# Nanobody designs against a bacterial glycosyltransferase

Target, a bacterial glycosyltransferase: MNKDVIKVFIGYDPVESIAWHAMTSSIYEKSTRPVAIIPVNIRNLKGIFTRDRDPKQSNEFSITRFLVPYLCGYEGFAIFFDCDMLLRVDIAEIFDVLDQQPKKALYVVKHTYEPRNDIKYLNTVQYKYPRKNWSSVVLWDCGHKKNHILTSDFVNHASPMDLHRFTWLDDDEIGELDVRWNWLVGEYDSPPNDVKNIHWTVGGPYFDEYKNSDFSDEWFSQKDRFNFCQQRPKS

Starting nanobody, numbered sequentially along the chain: QLQLVESGGGLVQAGGSMRLSCAASGTIDLYTMGWHRQAPGKQRELVAKILLSYIKYDDSVKGRFTISRDNTKNTVYLQMNSLKVEDTAVYYCAATEAGPGGKTYWGQGTQVTVSS

The two are predicted to dock like this:
């Protein structure tokens, strides 16, 4: 087993800040290894990320998620997650894919669904396009030579389609994670018992409109755990 | 290892147009392809570069020059319109490997002369 610290990047958007904290909490509670958990927050990227927000973006980290290899100095592995997620297993299990699929530039769940919902949380419009939701969970080989293309300059200027469709890679350089690593609540039905990572892609249970979504009890339980503070007993 | 051969240069009247081509000996998909120029007595300077859909131009050529690539032919083009005497230079094709320590491969250059 690799003894290095696991680097985890989680997209941060202030409109759902609580989601970032719940996802973070779910990761460090279950990890058998040290984790370094880093917010992908545009406010921390001055001088690195200079691009104006496209009105079609659903969140503030839509593009900055592609800075992960750059931020890691193009070395080692790192994992990116959207923030509207909850991990149910040891994050170290994600590396099991490397035994069966060596030498990929990155690993994603290769979703093939058609979006059922035209509107997401906060009335954000959902657009159809190829490889939708492939970039919401990414296991990166940051040292893979083809990922060197993802410089600050390139990420600031590349088309969103080039980034979200992974056009710098051939199809055989894109590895596949099991769907349990990116289970799309609101798009998929009949979740298996052993879902590993829950993704409220249409809107998290912390929004009033989605509070009764699949797995919502687990999210609120996680919130209660990270809100905990031991108090002195009253005399 | 990558070899680059420029063509299409020559003499052109101010206000005219010219197209440069750069044929590569191998796949250019992951190279930043570019055109540089060197005027007499000056340093070699970037004119335009292209990587996937990302294109950057020097300010002096914006709106007049267009870089493009055909990956199936391993060829990069520079369409030069509204040429000025100041555009007179040797034009070099460049291919730069992405990432830290990436090497740049250069063509031999092609002369472009713009007469008034």
């Amino acid at each position: 087993m690799n003894k290095d610290v696991i680097k985890v990047f989680i997209g941060y958007d202030p409109v759902e800040s609580i989601a970032w904290h719940a996802m973070t909490s779910s990761i460090y509670e279950k990890s058998t290894r040290p984790v370094a958990i880093i917010p992908v927050n545009i406010r921390n990227l001055k001088g690195i990320f200079t691009r104006d927000r496209d009105p079609k973006q659903s969140n503030e980290f839509s593009i900055t998620r592609f800075l992960v290899p750059y931020l890691c100095g193009y070395e080692g592995f790192a994992i990116f997650f959207d923030c509207d997620m909850l991990l149910r297993v040891d994050i170290a299990e994600i590396f099991d894919v490397l035994d069966q699929q060596p030498k990929k530039a990155l690993y994603v769940v290769k979703h093939t669904y058609e979006p059922r919902n035209d509107i997401k949380y906060l009335n954000t419009v959902q657009y159809k396009y190829p490889r939708k939701n492939w970039s919401s969970v990414v296991l990166w080989d940051c040292g893979h030579k083809k990922n060197h293309i993802l410089t600050s300059d390139f990420v600031n200027h590349a088309s969103p389609m080039d980034l979200h469709r992974f056009t710098w890679l051939d199809d055989d350089e894109i590895g596949e994670l099991d769907v349990r690593w990116n289970w799309l609540v609101g798009e998929y039905d009949s979740p298996p018992n052993d879902v590993k990572n829950i993704h409220w892609t249409v809107g998290g249970p912390y929004f009033d409109e989605y509070k009764n979504s699949d797995f919502s009890d687990e999210w609120f339980s996680q919130k209660d755990r990270f809100n905990f503070c031991q108090q002195r007993p009253k005399s | 290892q990558l070899q680059l051969v420029e063509s299409g240069g020559g003499l052109v009247q101010a206000g005219g147009s010219m197209r440069l081509s750069c044929a590569a000996s191998g796949t250019i998909d992951l190279y930043t392809m570019g055109w540089h120029r060197q005027a007499p007595g000056k340093q070699r300077e970037l004119v335009a570069k292209i990587l996937l859909s990302y294109i950057k131009y020097d300010d002096s050529v914006k709106g007049r020059f267009t870089i493009s690539r055909d990956n199936t032919k391993n060829t990069v083009y520079l369409q030069m319109n509204s040429l000025k005497v100041e555009d007179t230079a040797v034009y070099y094709c460049a291919a730069t490997e992405a990432g830290p320590g990436g090497k740049t491969y250069w063509g031999q250059g092609t002369q472009v002369t713009v007469s008034s």

Every structure and effect reported here was computed by a predictive model rather than measured.

## 1. Tyrosine 54 to arginine, proline 100 to leucine

The predicted effect on binding of swapping tyrosine 54 to arginine and proline 100 to leucine was strongly negative. In the starting nanobody, Tyr54 in CDR2 hydrogen-bonded to the target's Asp153 and lay against that residue, Phe154 and His157. Pro100 in CDR3 rested on the target's Tyr74. After the swaps, the binder could not be placed reliably.

Arginine might have paired with the aspartate, but it lacks tyrosine's aromatic ring, and leucine does not stiffen a loop as proline does. Either loss could have been responsible. The starting nanobody remained the current lead.

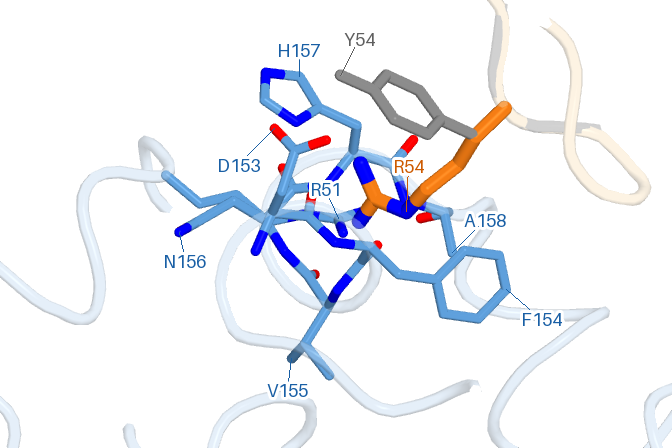
Tyrosine 54 to arginine, laid onto the earlier pose, with the old side chain in gray, the new one in orange and target residues, including Asp153, Phe154 and His157, in blue. In every panel, a dashed line is a polar contact in that particular model; the text goes by what most predictions agree on, which may be fewer bonds.

## 2. Tyrosine 54 to lysine, glycine 99 to arginine

In the variant that changed tyrosine 54 to lysine and glycine 99 to arginine, the modelled interaction with the target was greatly weakened. No dependable arrangement of the complex emerged. The design again removed the ring at position 54, and it put a long, charged side chain in CDR3 where Gly99 had only grazed the target's His148. The two effects could not be separated, and neither swap was kept.

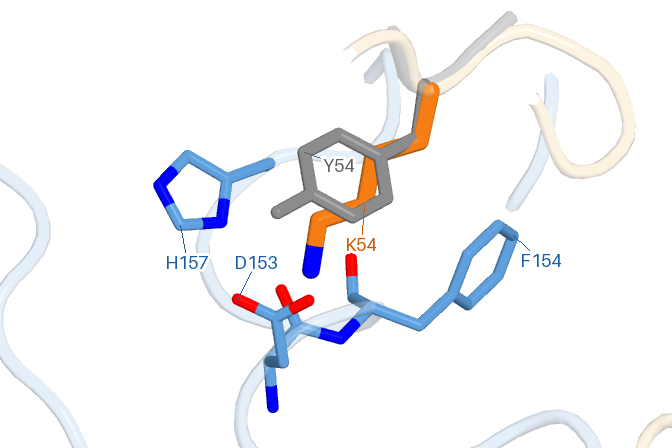
Tyrosine 54 to lysine, superimposed on the earlier pose beside the target's Asp153, Phe154 and His157.

## 3. Leucine 51 to glutamine

With leucine 51 changed to glutamine, the binder's predicted grip on the target was tighter than before. Leu51 in CDR2 had sat against the target's Ile149 and Phe154, and Gln51 did the same. Elsewhere, the binder's Ala98 lost its contact with Ile149.

These contacts did not explain the gain. A polar amide may have suited a partly exposed site better than leucine's hydrophobic tip, although no new hydrogen bond to the target appeared. This design became the current lead.

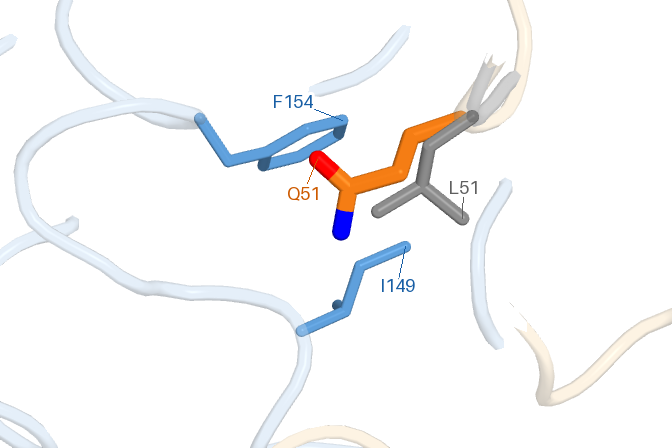
Leucine 51 to glutamine, with the target's Ile149 and Phe154.

## 4. Serine 53 to tyrosine, glycine 99 to methionine

Our model suggested that swapping serine 53 to tyrosine and glycine 99 to methionine severely hindered recognition of the target. Ser53 in CDR2 had hydrogen-bonded to the target's Asp162 through both its backbone and its side chain, while Gly99 had brushed the target's His148. The variant had no trustworthy binding position.

Both swaps put large side chains in place of very small ones, so crowding at either site was a plausible cause. The current lead was unchanged.

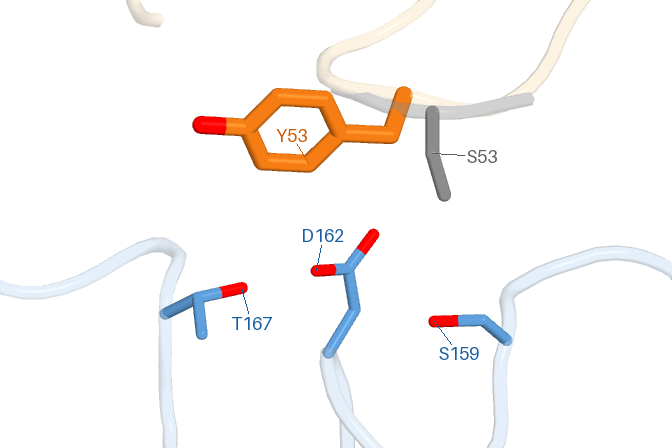
Serine 53 to tyrosine, overlaid on the earlier pose with the target's Ser159, Asp162 and Thr167.

## 5. Threonine 32 to aspartate, alanine 98 to glycine

Next came threonine 32 to aspartate and alanine 98 to glycine. Together they helped predicted binding a great deal. Thr32 in CDR1 had made no consistent contact, whereas Asp32 sat near the target's Asp153, a pairing of like charges that is normally unfavorable. In CDR3, Ala98 had leaned on the target's His148, while Gly98 only skimmed His148 and Thr151.

The surrounding contacts shifted too. The binder's Leu30 gained packing against the target's Ile149 and Trp168, and its Pro100 reached His148. Its Leu52 left Ile149, and its Tyr54 lost both the hydrogen bond and the packing with Asp153.

Removing alanine's methyl group may have let the loops settle differently, but neither swap was tested alone, so the gain belonged to the pair. Both were carried forward in the current lead, alongside Gln51.

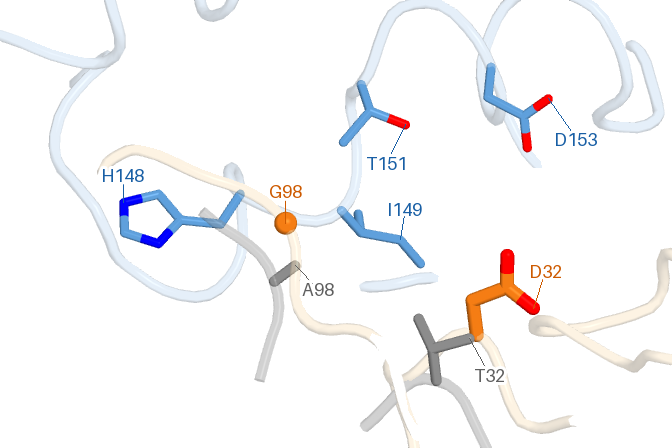
Alanine 98 to glycine and threonine 32 to aspartate, with the target's His148, Ile149, Thr151 and Asp153.

## 6. Glycine 98 to leucine

The computed effect of glycine 98 to leucine on binding was strongly negative. Leu98 pressed against the target's His148 and Ile149, where glycine had hardly met the surface. The binder's Tyr54 regained its hydrogen bond to Asp153, its Ser53 backbone bonded to Asp162, and its Asp32 was no longer close to Asp153.

Those changes looked attractive, but the binder's Leu30 also lost the target's Ile149 and Trp168 and picked up Lys145. Bulk at position 98 may therefore have displaced hydrophobic packing that was worth more than the added hydrogen bonds. Gly98 was retained.

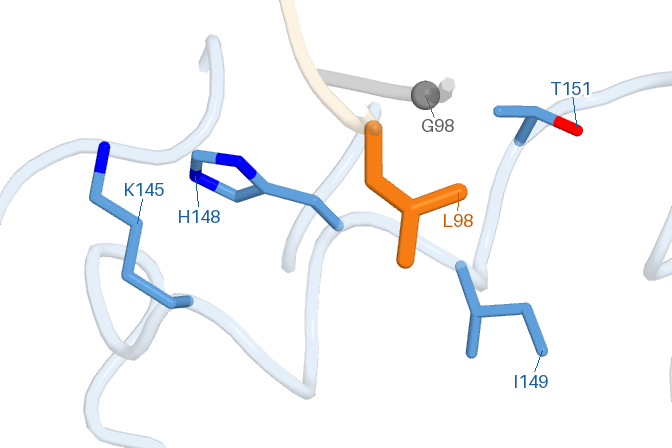
Glycine 98 to leucine, with the target's Lys145, His148, Ile149 and Thr151.

## 7. Glycine 99 to threonine

In the glycine 99 to threonine variant, the predicted interaction with the target was much weaker. Gly99 had made only glancing contact with the target's Tyr74, His148 and Thr151, yet replacing it left the binder's placement uncertain.

This design isolated position 99 and showed that a lightly contacting residue could still matter. Glycine can adopt backbone angles that a branched residue such as threonine resists, so the loop probably needed that freedom, or had no room for a side chain. The swap was dropped.

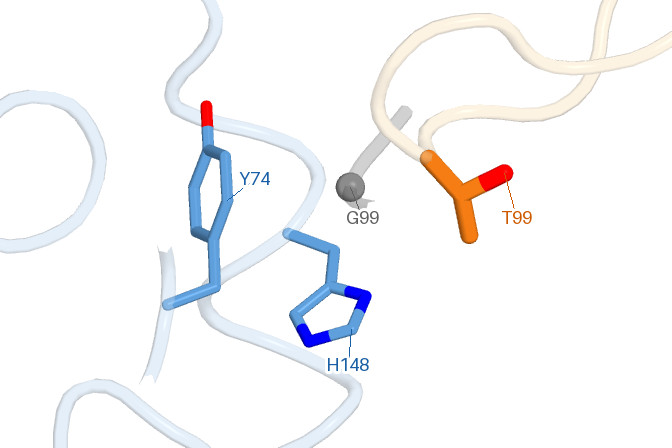
Glycine 99 to threonine, with the target's Tyr74 and His148.

## 8. Serine 53 to glycine

The serine 53 to glycine variant's modelled grip on the target was looser than before. Ser53 had donated a hydrogen bond to the target's Asp162, whereas Gly53 scarcely reached that residue. A small hydroxyl is a good partner for a carboxylate, and its removal was the likeliest reason for the decline. The current lead kept Ser53.

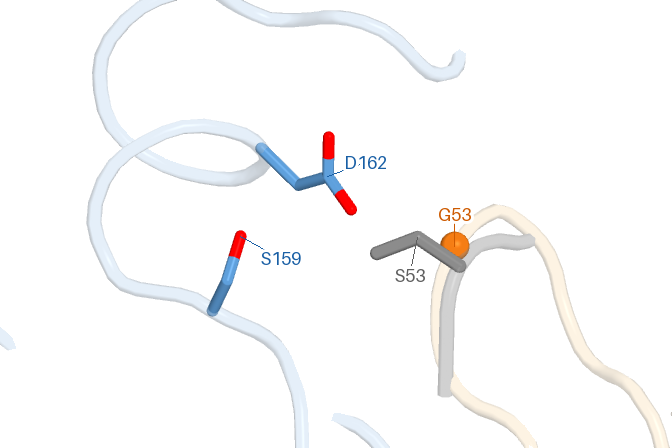
Serine 53 to glycine, with the target's Ser159 and Asp162.

## 9. Leucine 30 to valine, glycine 99 to tryptophan

Our model suggested that leucine 30 to valine, combined with glycine 99 to tryptophan, greatly hindered recognition of the target. Leu30 in CDR1 had nestled against the target's Lys146, Ile149 and Trp168, and the variant gave no reliable complex for comparison.

The shorter valine might not have spanned that patch. However, the much smaller threonine had already been poorly tolerated at position 99, so tryptophan alone could have accounted for the result. Neither swap was adopted.

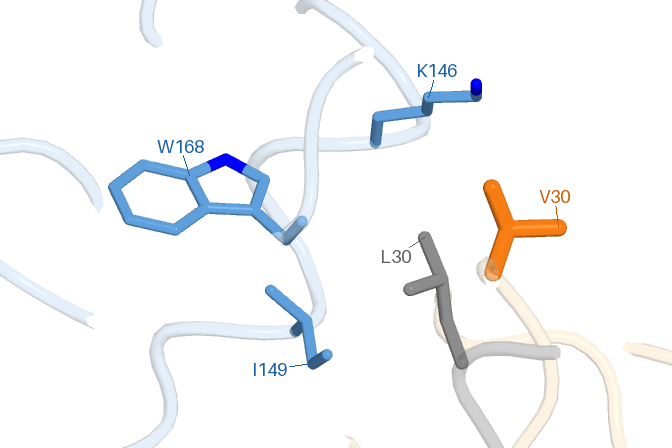
Leucine 30 to valine, with the target's Lys146, Ile149 and Trp168.

## 10. Leucine 30 to arginine, leucine 52 to valine

This design combined leucine 30 to arginine with leucine 52 to valine. The pair hurt predicted binding badly. Both leucines had touched the target's Trp168, and Leu52 in CDR2 had also lain against Phe154 and Asp162. Without them, the model could not settle on a position for the binder.

Arginine would have brought a positive charge to a largely hydrophobic patch beside the target's Lys146, and valine would have shortened the reach toward the aromatic rings. Either could have done the damage, and the current lead stood.

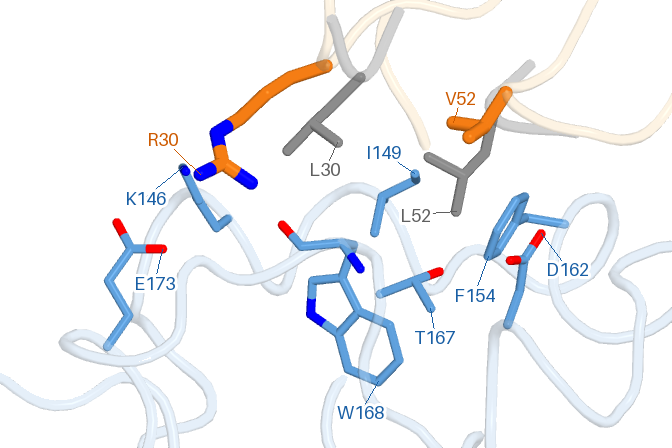
Leucine 30 to arginine and leucine 52 to valine, laid onto the earlier pose near the target's Lys146, Ile149, Phe154, Asp162 and Trp168.

## 11. Glutamine 51 to methionine

The predicted effect of glutamine 51 to methionine on binding was sharply negative. Gln51 had contacted the target's Ile149 and Phe154. Met51 kept Phe154 but traded Ile149 for Asp153, and the binder's Leu30 lost its contact with Trp168.

Methionine is close to glutamine in size but has no amide. Setting its nonpolar end beside a carboxylate may have been unfavorable, and the disturbance at Leu30 may have added to the cost. Gln51 stayed.

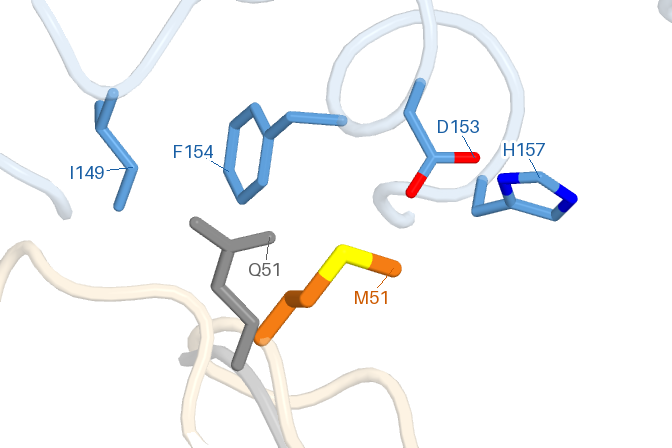
Glutamine 51 to methionine, with the target's Ile149, Asp153, Phe154 and His157.

## 12. Lysine 49 to arginine

In the lysine 49 to arginine variant, the computed interaction with the target was strengthened. Lys49 in CDR2 had formed a salt bridge with the target's Asp153, and Arg49 preserved it. In CDR3, a new hydrogen bond joined the backbone of Gly99 to that of the target's His148.

Arginine's broad guanidinium group can engage a carboxylate in more ways than lysine's amine. That may have adjusted the binder's seating enough for the backbone bond to form. This design became the current lead.

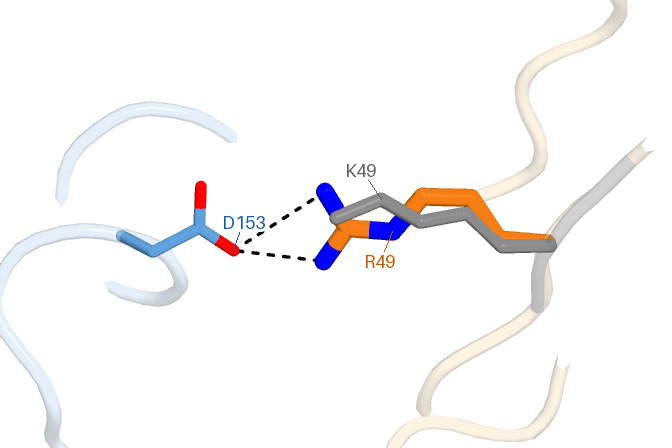
Lysine 49 to arginine, with the target's Asp153.

## 13. Arginine 49 to asparagine, glutamine 51 to phenylalanine

After the swaps of arginine 49 to asparagine and glutamine 51 to phenylalanine, the expected grip on the target was far looser than before. No convincing bound structure was found. The short, neutral asparagine could not have kept the salt bridge to the target's Asp153, and it may have left the binder's nearby Asp32 without a balancing charge. Phenylalanine might also have crowded the target's Ile149 and Phe154. Their separate contributions were unknown, and both were discarded.

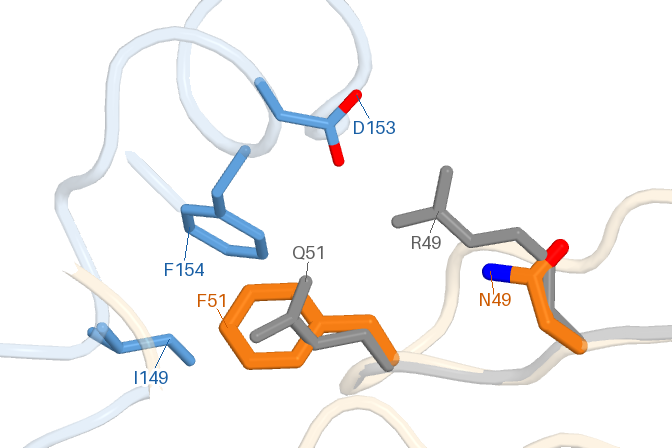
Glutamine 51 to phenylalanine and arginine 49 to asparagine, superimposed on the earlier pose with the target's Ile149, Asp153 and Phe154.

## 14. Glutamine 51 to leucine

Our model suggested that returning glutamine 51 to leucine hindered recognition of the target. Both side chains rested on the target's Ile149 and Phe154, so the contacts again offered no explanation. The result agreed with design 3, showing that the preference for glutamine had survived the swaps at positions 32, 49 and 98. The current lead kept Gln51.

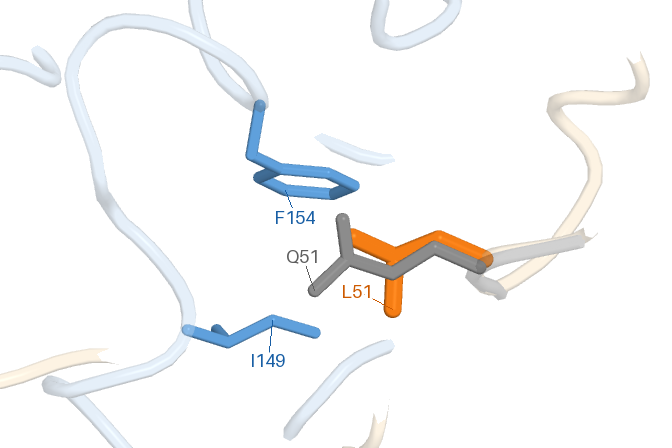
Glutamine 51 to leucine, with the target's Ile149 and Phe154.

## 15. Leucine 30 to aspartate, leucine 52 to tyrosine

Here the swaps were leucine 30 to aspartate and leucine 52 to tyrosine. They hurt predicted binding severely. Between them, the leucines had covered the target's Ile149, Phe154 and Trp168, and the variant could not be positioned with any certainty.

Aspartate might have paired with the target's Lys146, but it would have been costly to bury against hydrophobic residues. Tyrosine may have been too large for position 52. The design did not distinguish these causes, and neither swap was kept.

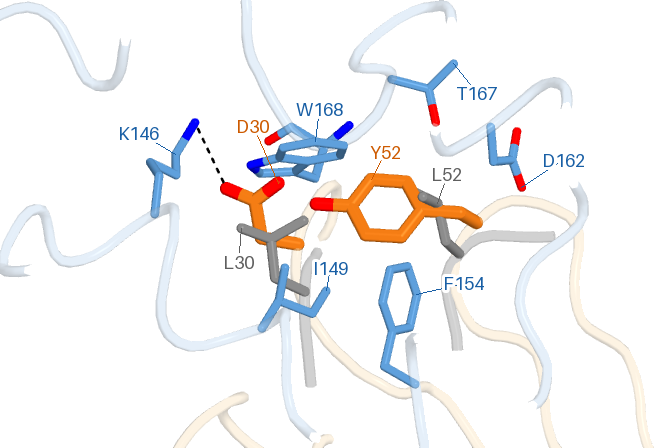
Leucine 52 to tyrosine and leucine 30 to aspartate, with target residues including Lys146, Ile149, Phe154, Asp162 and Trp168.

## The final design and what the predictions favored

The best overall was design 12: QLQLVESGGGLVQAGGSMRLSCAASGTIDLYDMGWHRQAPGKQRELVARIQLSYIKYDDSVKGRFTISRDNTKNTVYLQMNSLKVEDTAVYYCAATEGGPGGKTYWGQGTQVTVSS

It carried threonine 32 to aspartate, lysine 49 to arginine, leucine 51 to glutamine and alanine 98 to glycine. Its predicted binding was far better than the starting nanobody's, and its interface was modelled with confidence.

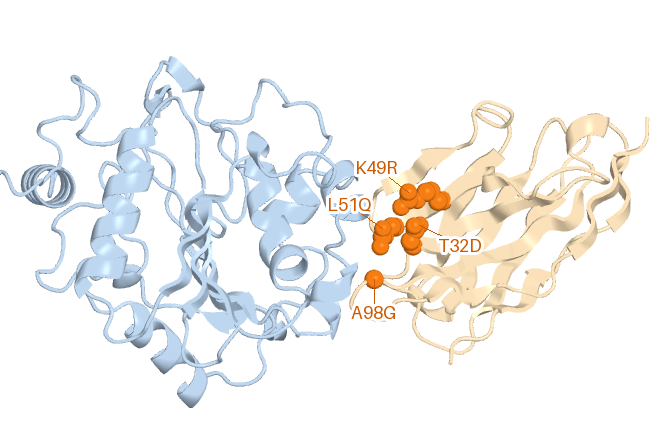
The whole final complex, with the target in pale blue, the binder in pale orange and the side chains that differ from the start as orange spheres.

The predictions favored a binder that covered the target's Ile149, Phe154 and Trp168 with leucines at positions 30 and 52, and met its aspartates with polar partners. Arginine did better than lysine at 49, opposite Asp153, and serine better than glycine at 53, opposite Asp162. At 51, glutamine was preferred to leucine or methionine. The binder's Tyr54 added packing on His157, and its Pro100 on Tyr74 and His148. Positions 30, 52, 54 and 100 were changed only in paired swaps, so their individual needs were less certain.

In CDR3, the predictions favored glycine at 98 and 99, with the backbone lying close to the target's His148. Asp32 arrived together with Gly98, and its own value was unresolved. The clearest things to avoid were bulk at either glycine, a hydrophobic replacement for Gln51 and loss of the Ser53 hydroxyl. More tentatively, the predictions disfavored a charge at 30, a basic residue at 54, loss of the positive charge at 49, and hydrogen bonds gained at the expense of Leu30's hydrophobic packing.